This site on a bacterial heme-binding protein poses a mixed chemical problem. Aromatic and aliphatic side chains lie among acidic and basic ones, on both helices and loops, so a binder has to cover greasy surface while accommodating the charges around it.

Target sequence: MLILFLVFQTTFAAPVKPFLTLEMAKKIADVCEKKAKSEGWREVNIAIYDDGGNLKLFRRQDKAFLHSIKIAKLKGHTSAGLPRTTRDLGELNYKSGDRPLGIEEVPGFVIFPGGVPIITNDGYQIGGVGVSGATGDQDEECAKVGITAISSMLN

The starting design is an 84-residue minibinder: QSFSEIPFDGLFPEEQFAVALHAYEEAQRGNLDGKEFMLARAPEFEGLPKPEEYNPDDEAQIAAIQLRALLRRFRRFLREEAQQ

Backbone model:
Amino acid sequence: MLILFLVFQTTFAAPVKPFLTLEMAKKIADVCEKKAKSEGWREVNIAIYDDGGNLKLFRRQDKAFLHSIKIAKLKGHTSAGLPRTTRDLGELNYKSGDRPLGIEEVPGFVIFPGGVPIITNDGYQIGGVGVSGATGDQDEECAKVGITAISSMLN
Amino acid sequence: QSFSEIPFDGLFPEEQFAVALHAYEEAQRGNLDGKEFMLARAPEFEGLPKPEEYNPDDEAQIAAIQLRALLRRFRRFLREEAQQ
């Protein structure tokens, strides 16, 4: 009786949906910041959203441009809501033949680089990272290296 | 406060988009300074690349395309405002 009860407890644990933790978000931001500083890039804003589209963490490097704060948030929110980078959205929008999809006009969306989705190894999207302040390529690389740094936590 | 005091022409293209988006949002809230900024810049924004000119290797062009699209959103806002 008691042994069977203990076995049932270990084998019937409720399923846990993957979600973006604050620990994950802090590590993404720390690695992106360190990368941007070590490369000598312009100061960045980093906005990390969960899969519900809620801001999880915002980090502004000292002297990061004020008006690019909103851009980091737009990039992160865009890539938290779709399993695509903001670069890929731009390519999708314009490579659909001679008929652009009009994504560039949708409020709340941006299509220039620097937004990257956070996807688990099993394919679940748990959020998105947006970076602004440097070039679009640098912003995107910052987000990607940050996400790579938490790969062991994405199971 | 005053959008005309921002050194707009020296900004990165995505920063130019950010300033213009802020000005448009302030215009939607009734802020005359945001509206005047968008009106003053409209001829310049109209000349920006269209979606059909997309070049994936030109980050500045991608941001400029979206800035031009913002002008179209602003013009729709002005038409709706005039019909009230």

All structures and changes in binding described here come from computation, not experiment. Each step makes its replacements in the binder, starting from the running best.

## Step 1: Y54H and E59K

The binder's loop residue Y54 rests against the target's G90, E91 and Y94, while E59, in helix 3, hydrogen-bonds to the target backbone at G136 and D137. Predicted affinity after Y54H and E59K is reduced, and the starting design stays. H54 reaches only Y94, and K59 gives up the hydrogen bonds and sits near the target's positive R87. Either lost coverage or repulsion could be responsible.

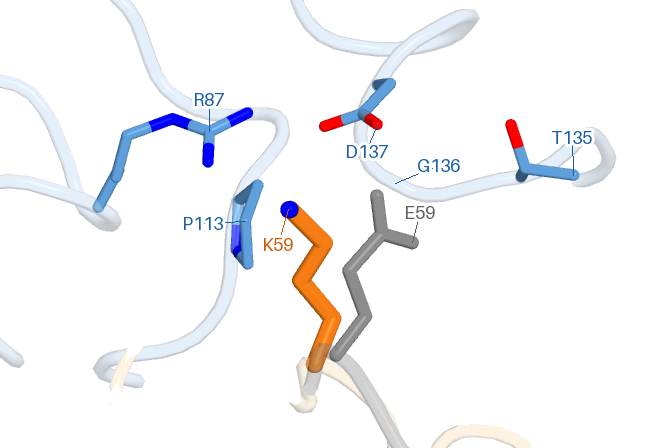
E59K, with the old side chain in gray, the new one in orange and the target's R87, P113, G136 and D137 in blue. Here and below, any dashes link polar atoms that lie close in one sampled model; the description keeps to bonds found in a majority of the models.

## Step 2: F17L and P51L

F17, in binder helix 1, lies against the target's I71 and F112, and loop residue P51 touches the target's Y94 and P100. The F17L and P51L variant is predicted to bind far less strongly and is dropped. It has no reliably modelled placement on the target, so contacts cannot show whether losing the aromatic ring or the rigid proline matters more.

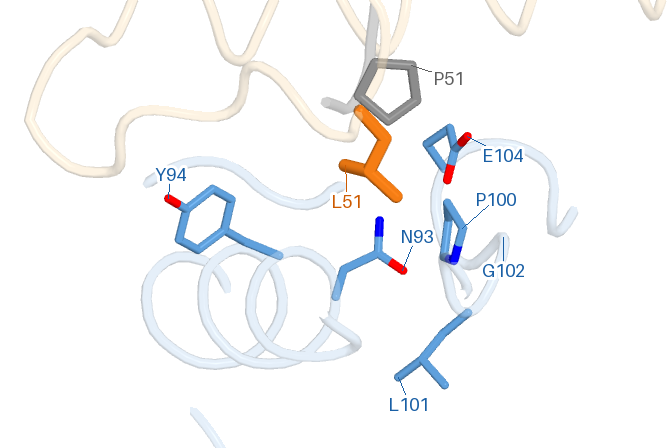
P51L near the target's Y94, P100 and E104.

## Step 3: E15V

E15, in helix 1, forms a salt bridge with the target's R42 and touches its F65. Think of E15V as a predicted downgrade to binding, and it is not kept. Valine still meets F65 but cannot pair with R42, which suggests that the charge is what counts.

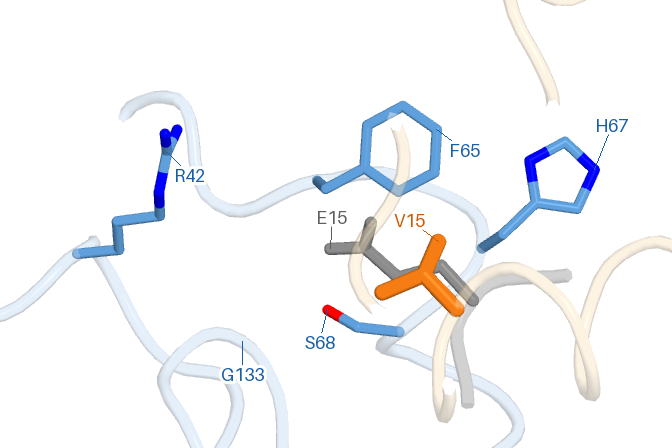
E15V beside the target's R42 and F65.

## Step 4: Q66I

Q66, in helix 3, hydrogen-bonds to the target backbone at E104, F109 and I111. Computed affinity after Q66I is reduced, so glutamine stays. Isoleucine finds hydrophobic company in the target's I111 and F112, but that apparently does not repay the loss of an amide that satisfies the loop's polar backbone.

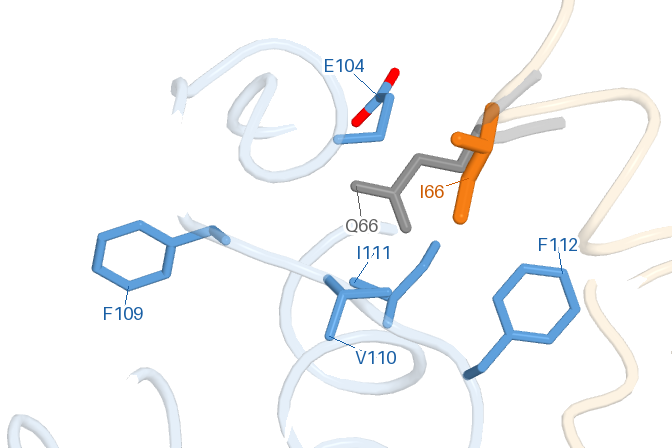
Q66I against the target's E104 and F109 through F112.

## Step 5: A18G and R76E

A18, in helix 1, touches the target's I71, and R76, in helix 3, pairs with the target's E105. The A18G and R76E variant is predicted to bind about as strongly and is not adopted. G18 only grazes the target's K70 and I71, and E76 makes no lasting contact. Neither the methyl group nor this salt bridge seems essential, unless the two effects cancel.

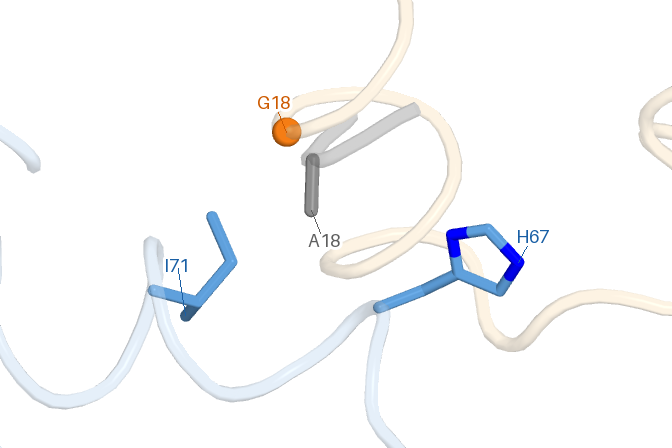
A18G near the target's H67 and I71.

## Step 6: R72K

R72, in helix 3, forms salt bridges with the target's E104 and E105. Think of R72K as a roughly neutral replacement for predicted binding, which leaves the running best as it is. Lysine pairs only with E105, and keeping that positive charge may be enough.

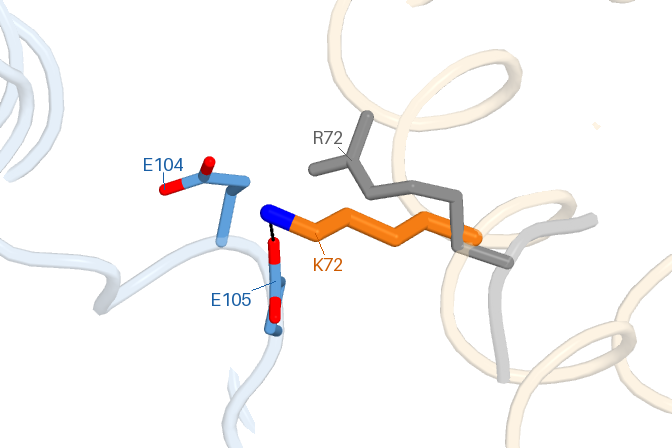
R72K beside the target's E104 and E105.

## Step 7: F12M and G47A

Loop residue F12 leans on the target's R42 and A134, while G47, in helix 2, has no persistent contact. Predicted affinity after F12M and G47A is improved, and this becomes the running best. M12 keeps only R42, and A47 stays off the interface. Elsewhere, the binder's H22 gains a hydrogen bond to the target's H67 and V19 reaches the target's F65, while L21 and P51 lose their contacts. Methionine's flexibility might let helix 1 settle differently, or alanine might steady helix 2, but the contacts do not decide this.

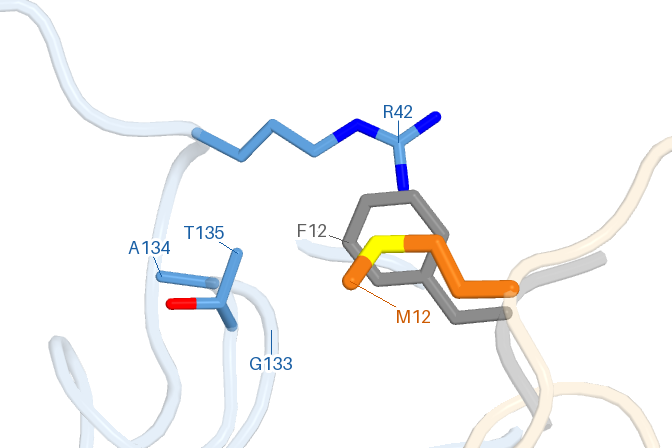
F12M near the target's R42 and A134.

## Step 8: A18L

A18 now sits against the target's H67 and I71. The A18L variant is expected to bind much less strongly and is discarded. Leucine meets the target's K70 instead, and the binder's I6, L11 and M12 lose their hold on the target's H67, F65 and R42. The space seems too tight for a large side chain, which may lever the neighboring loop away.

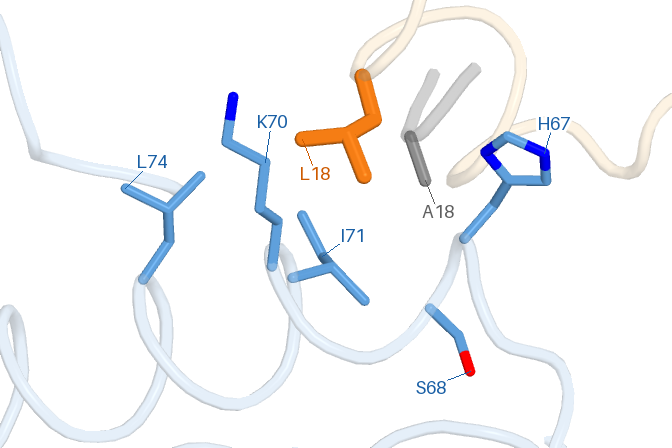
A18L among the target's H67, K70 and I71.

## Step 9: A18G and H22D

A18 touches the target's H67 and I71, and H22, a turn along helix 1, hydrogen-bonds to H67. Think of A18G with H22D as a predicted upgrade to binding, and both are carried forward. G18 hardly meets the target, while D22 keeps the hydrogen bond and adds a salt bridge to the target's K70. The binder's E14 also gains a hydrogen bond to the target's S132. The new charge pair is a plausible cause, though neither replacement is tested alone.

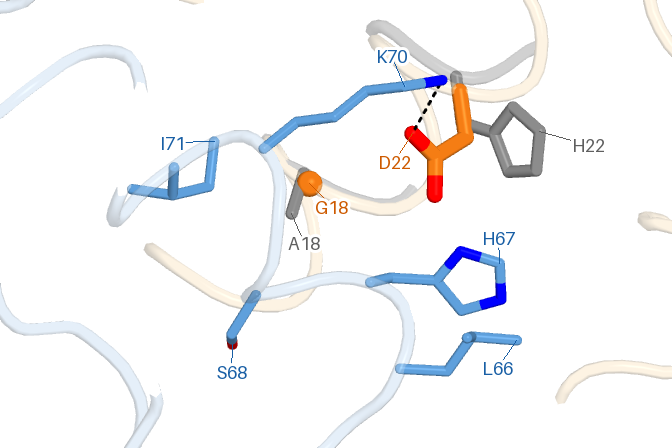
H22D and A18G beside the target's H67, K70 and I71.

## Step 10: Y54I and P56L

Y54 spans the target's G90, E91, Y94 and I111, and P56, in the same binder loop, touches E91. Modelled affinity after Y54I and P56L is reduced, and neither is kept. L56 reaches G90 and E91, but I54 retains only Y94. As in step 1, a smaller residue at 54 covers less surface, although losing proline's stiffness could also contribute.

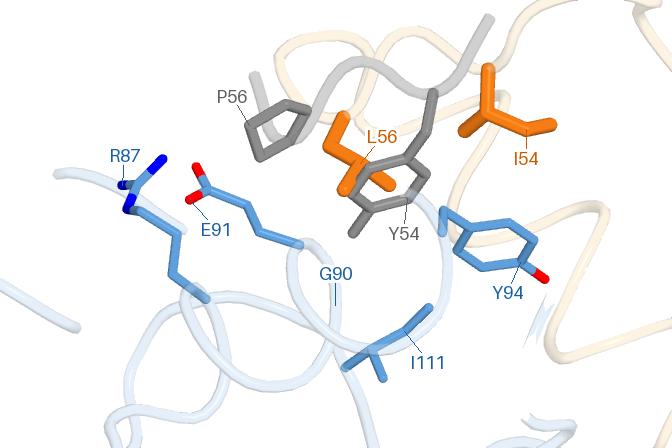
Y54I and P56L near the target's G90, E91, Y94 and I111.

## Step 11: A69V

A69, in helix 3, touches the target's E104. The A69V variant is expected to bind more strongly and becomes the running best. Valine meets the same residue, perhaps fitting more snugly against the hydrocarbon part of its side chain. Nearby, the binder's Q66 gains a hydrogen bond to the target's F109 backbone, I65 reaches the target's I111 and Y54 its K95, so better seating of the helix may help.

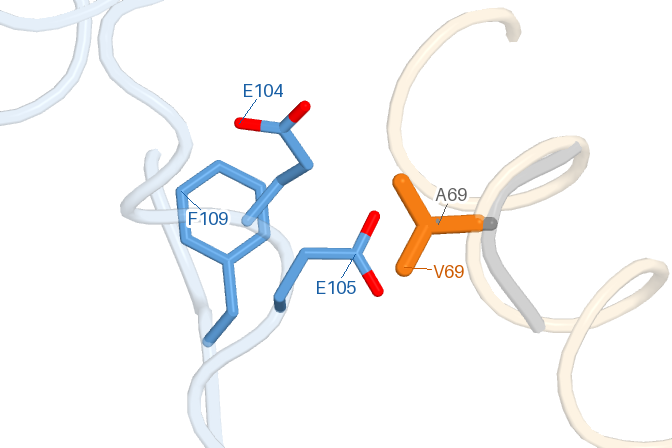
A69V beside the target's E104, E105 and F109.

## Step 12: M12S and D57S

M12 rests on the target's R42, and loop residue D57 pairs with the target's R87 while lying near its like-charged D137. Think of M12S with D57S as a large predicted downgrade to binding, and it is set aside. Neither serine stays in touch with the target, and the binder's Y54 comes away from the target's G90, E91 and Y94. The binder appears to shift, though the blame cannot be divided between the replacements.

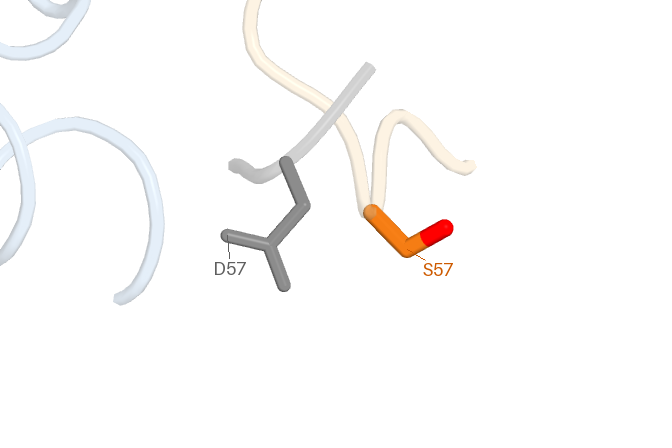
D57S, with the old binder laid onto the new pose and no target residue close enough to draw.

## Step 13: F17Y and D57Q

F17 contacts the target's I71 and F112, and D57 pairs with the target's R87. Predicted affinity after F17Y and D57Q is essentially unchanged, so the running best stands. Tyrosine preserves both ring contacts, while Q57 only brushes the target's R87 and D137. The salt bridge seems dispensable, perhaps because removing the charge also relieves repulsion from D137, and its loss alone is unlikely to explain step 12.

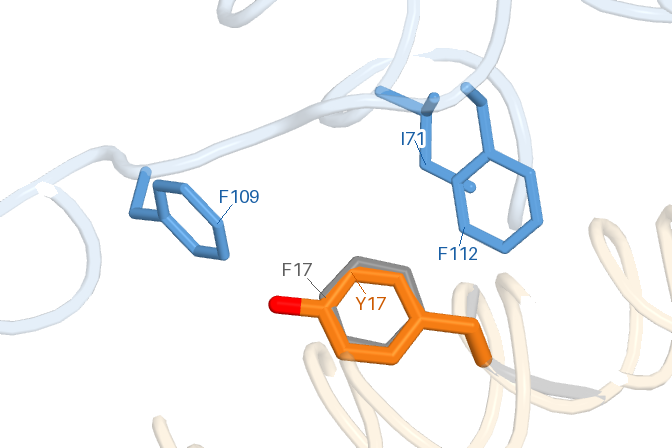
F17Y against the target's I71, F109 and F112.

## Step 14: E15Q

E15 still pairs with the target's R42 and touches its F65. The E15Q variant is predicted to bind less strongly and is not retained. Glutamine has nearly the same shape and keeps the F65 contact, yet forms no salt bridge. Together with step 3, this points to the negative charge as the useful feature.

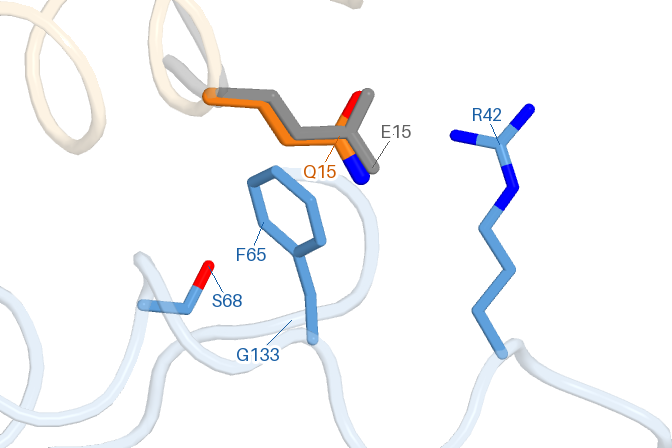
E15Q beside the target's R42 and F65.

## Step 15: L11W

Loop residue L11 lies against the target's F65. Think of L11W as a major downgrade to computed binding, so leucine stays. Tryptophan also touches F65, and the contacts do not explain the drop. Its bulky ring may be hard for the binder's loop to accommodate.

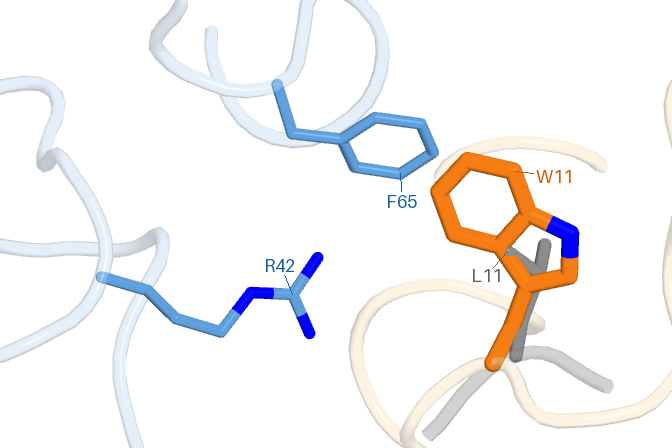
L11W near the target's F65 and R42.

## Step 16: P56D and A63S

P56 touches the target's E91, and A63, in helix 3, sits against the target's F112. Predicted affinity after P56D and A63S is greatly reduced, and both are dropped. D56 loses contact, S63 still meets F112, and the binder's Y54 loses the target's K95 and I111. An acid near E91, a looser loop or a hydroxyl against a hydrophobic ring could each be costly.

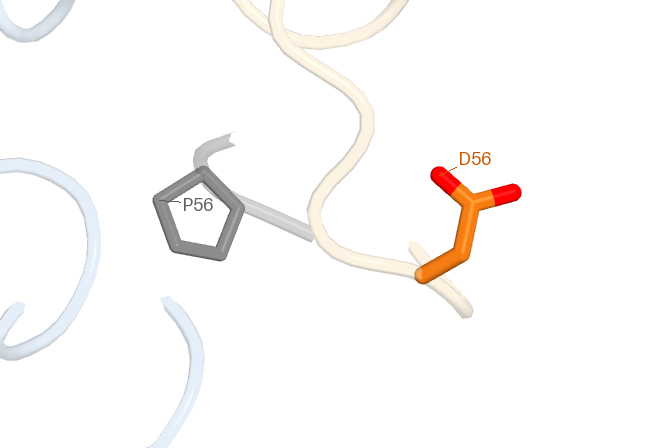
P56D, with the old binder superposed on the new pose and no target residue near enough to show.

## Step 17: E14W and Q66F

E14, in helix 1, pairs with the target's K75, hydrogen-bonds to its S132 and touches its I71 and F112. Q66 hydrogen-bonds to the target backbone at F109 and I111. The E14W and Q66F variant is expected to bind far less strongly and is not kept. Both rings meet F112 and nearby target residues, but the polar bonds of both old side chains vanish. As in step 4, hydrophobic contact seems a poor substitute, though the added bulk may also hurt.

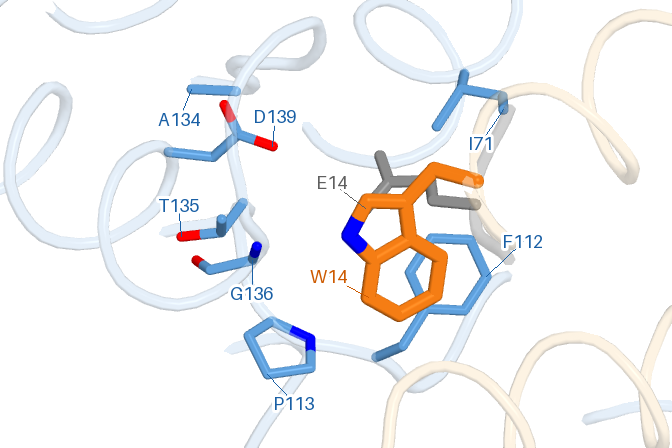
E14W near the target's F112, T135 and G136.

## What this target wants

The best design overall comes from step 11 and carries F12M, A18G, H22D, G47A and A69V. It is predicted to bind far better than the start, with a confidently modelled interface.

Final sequence: QSFSEIPFDGLMPEEQFGVALDAYEEAQRGNLDGKEFMLARAPEFEALPKPEEYNPDDEAQIAAIQLRVLLRRFRRFLREEAQQ

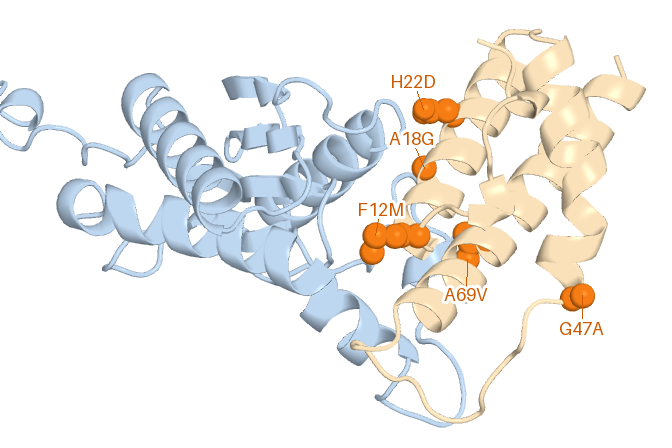
The final complex, with the target in pale blue, the binder in pale orange and the side chains that differ from the start as orange spheres.

The predictions favor hydrophobic coverage held in place by specific polar bonds. The clearest needs, from single replacements in the binder, are an acid at 15 for the target's R42, a glutamine at 66 for the target's loop backbone, and valine over alanine at 69 against the target's E104. They also favor leucine at 11 against the target's F65 and a tiny residue at 18.

Paired replacements give less certain support to acids at binder positions 14 and 22, facing the target's K75 and K70, and to methionine at 12. They also suggest keeping an aromatic ring at 17 and alanine at 63 against the target's F112, and tyrosine at 54 with proline at 56 along the target helix bearing E91 and Y94. The salt bridges from binder positions 57 and 76 look optional, and lysine can serve at 72.

The predictions argue against extra bulk at binder positions 11 and 18, removing the charge at 15, and trading the hydrogen bonds at 66 for a hydrophobic side chain.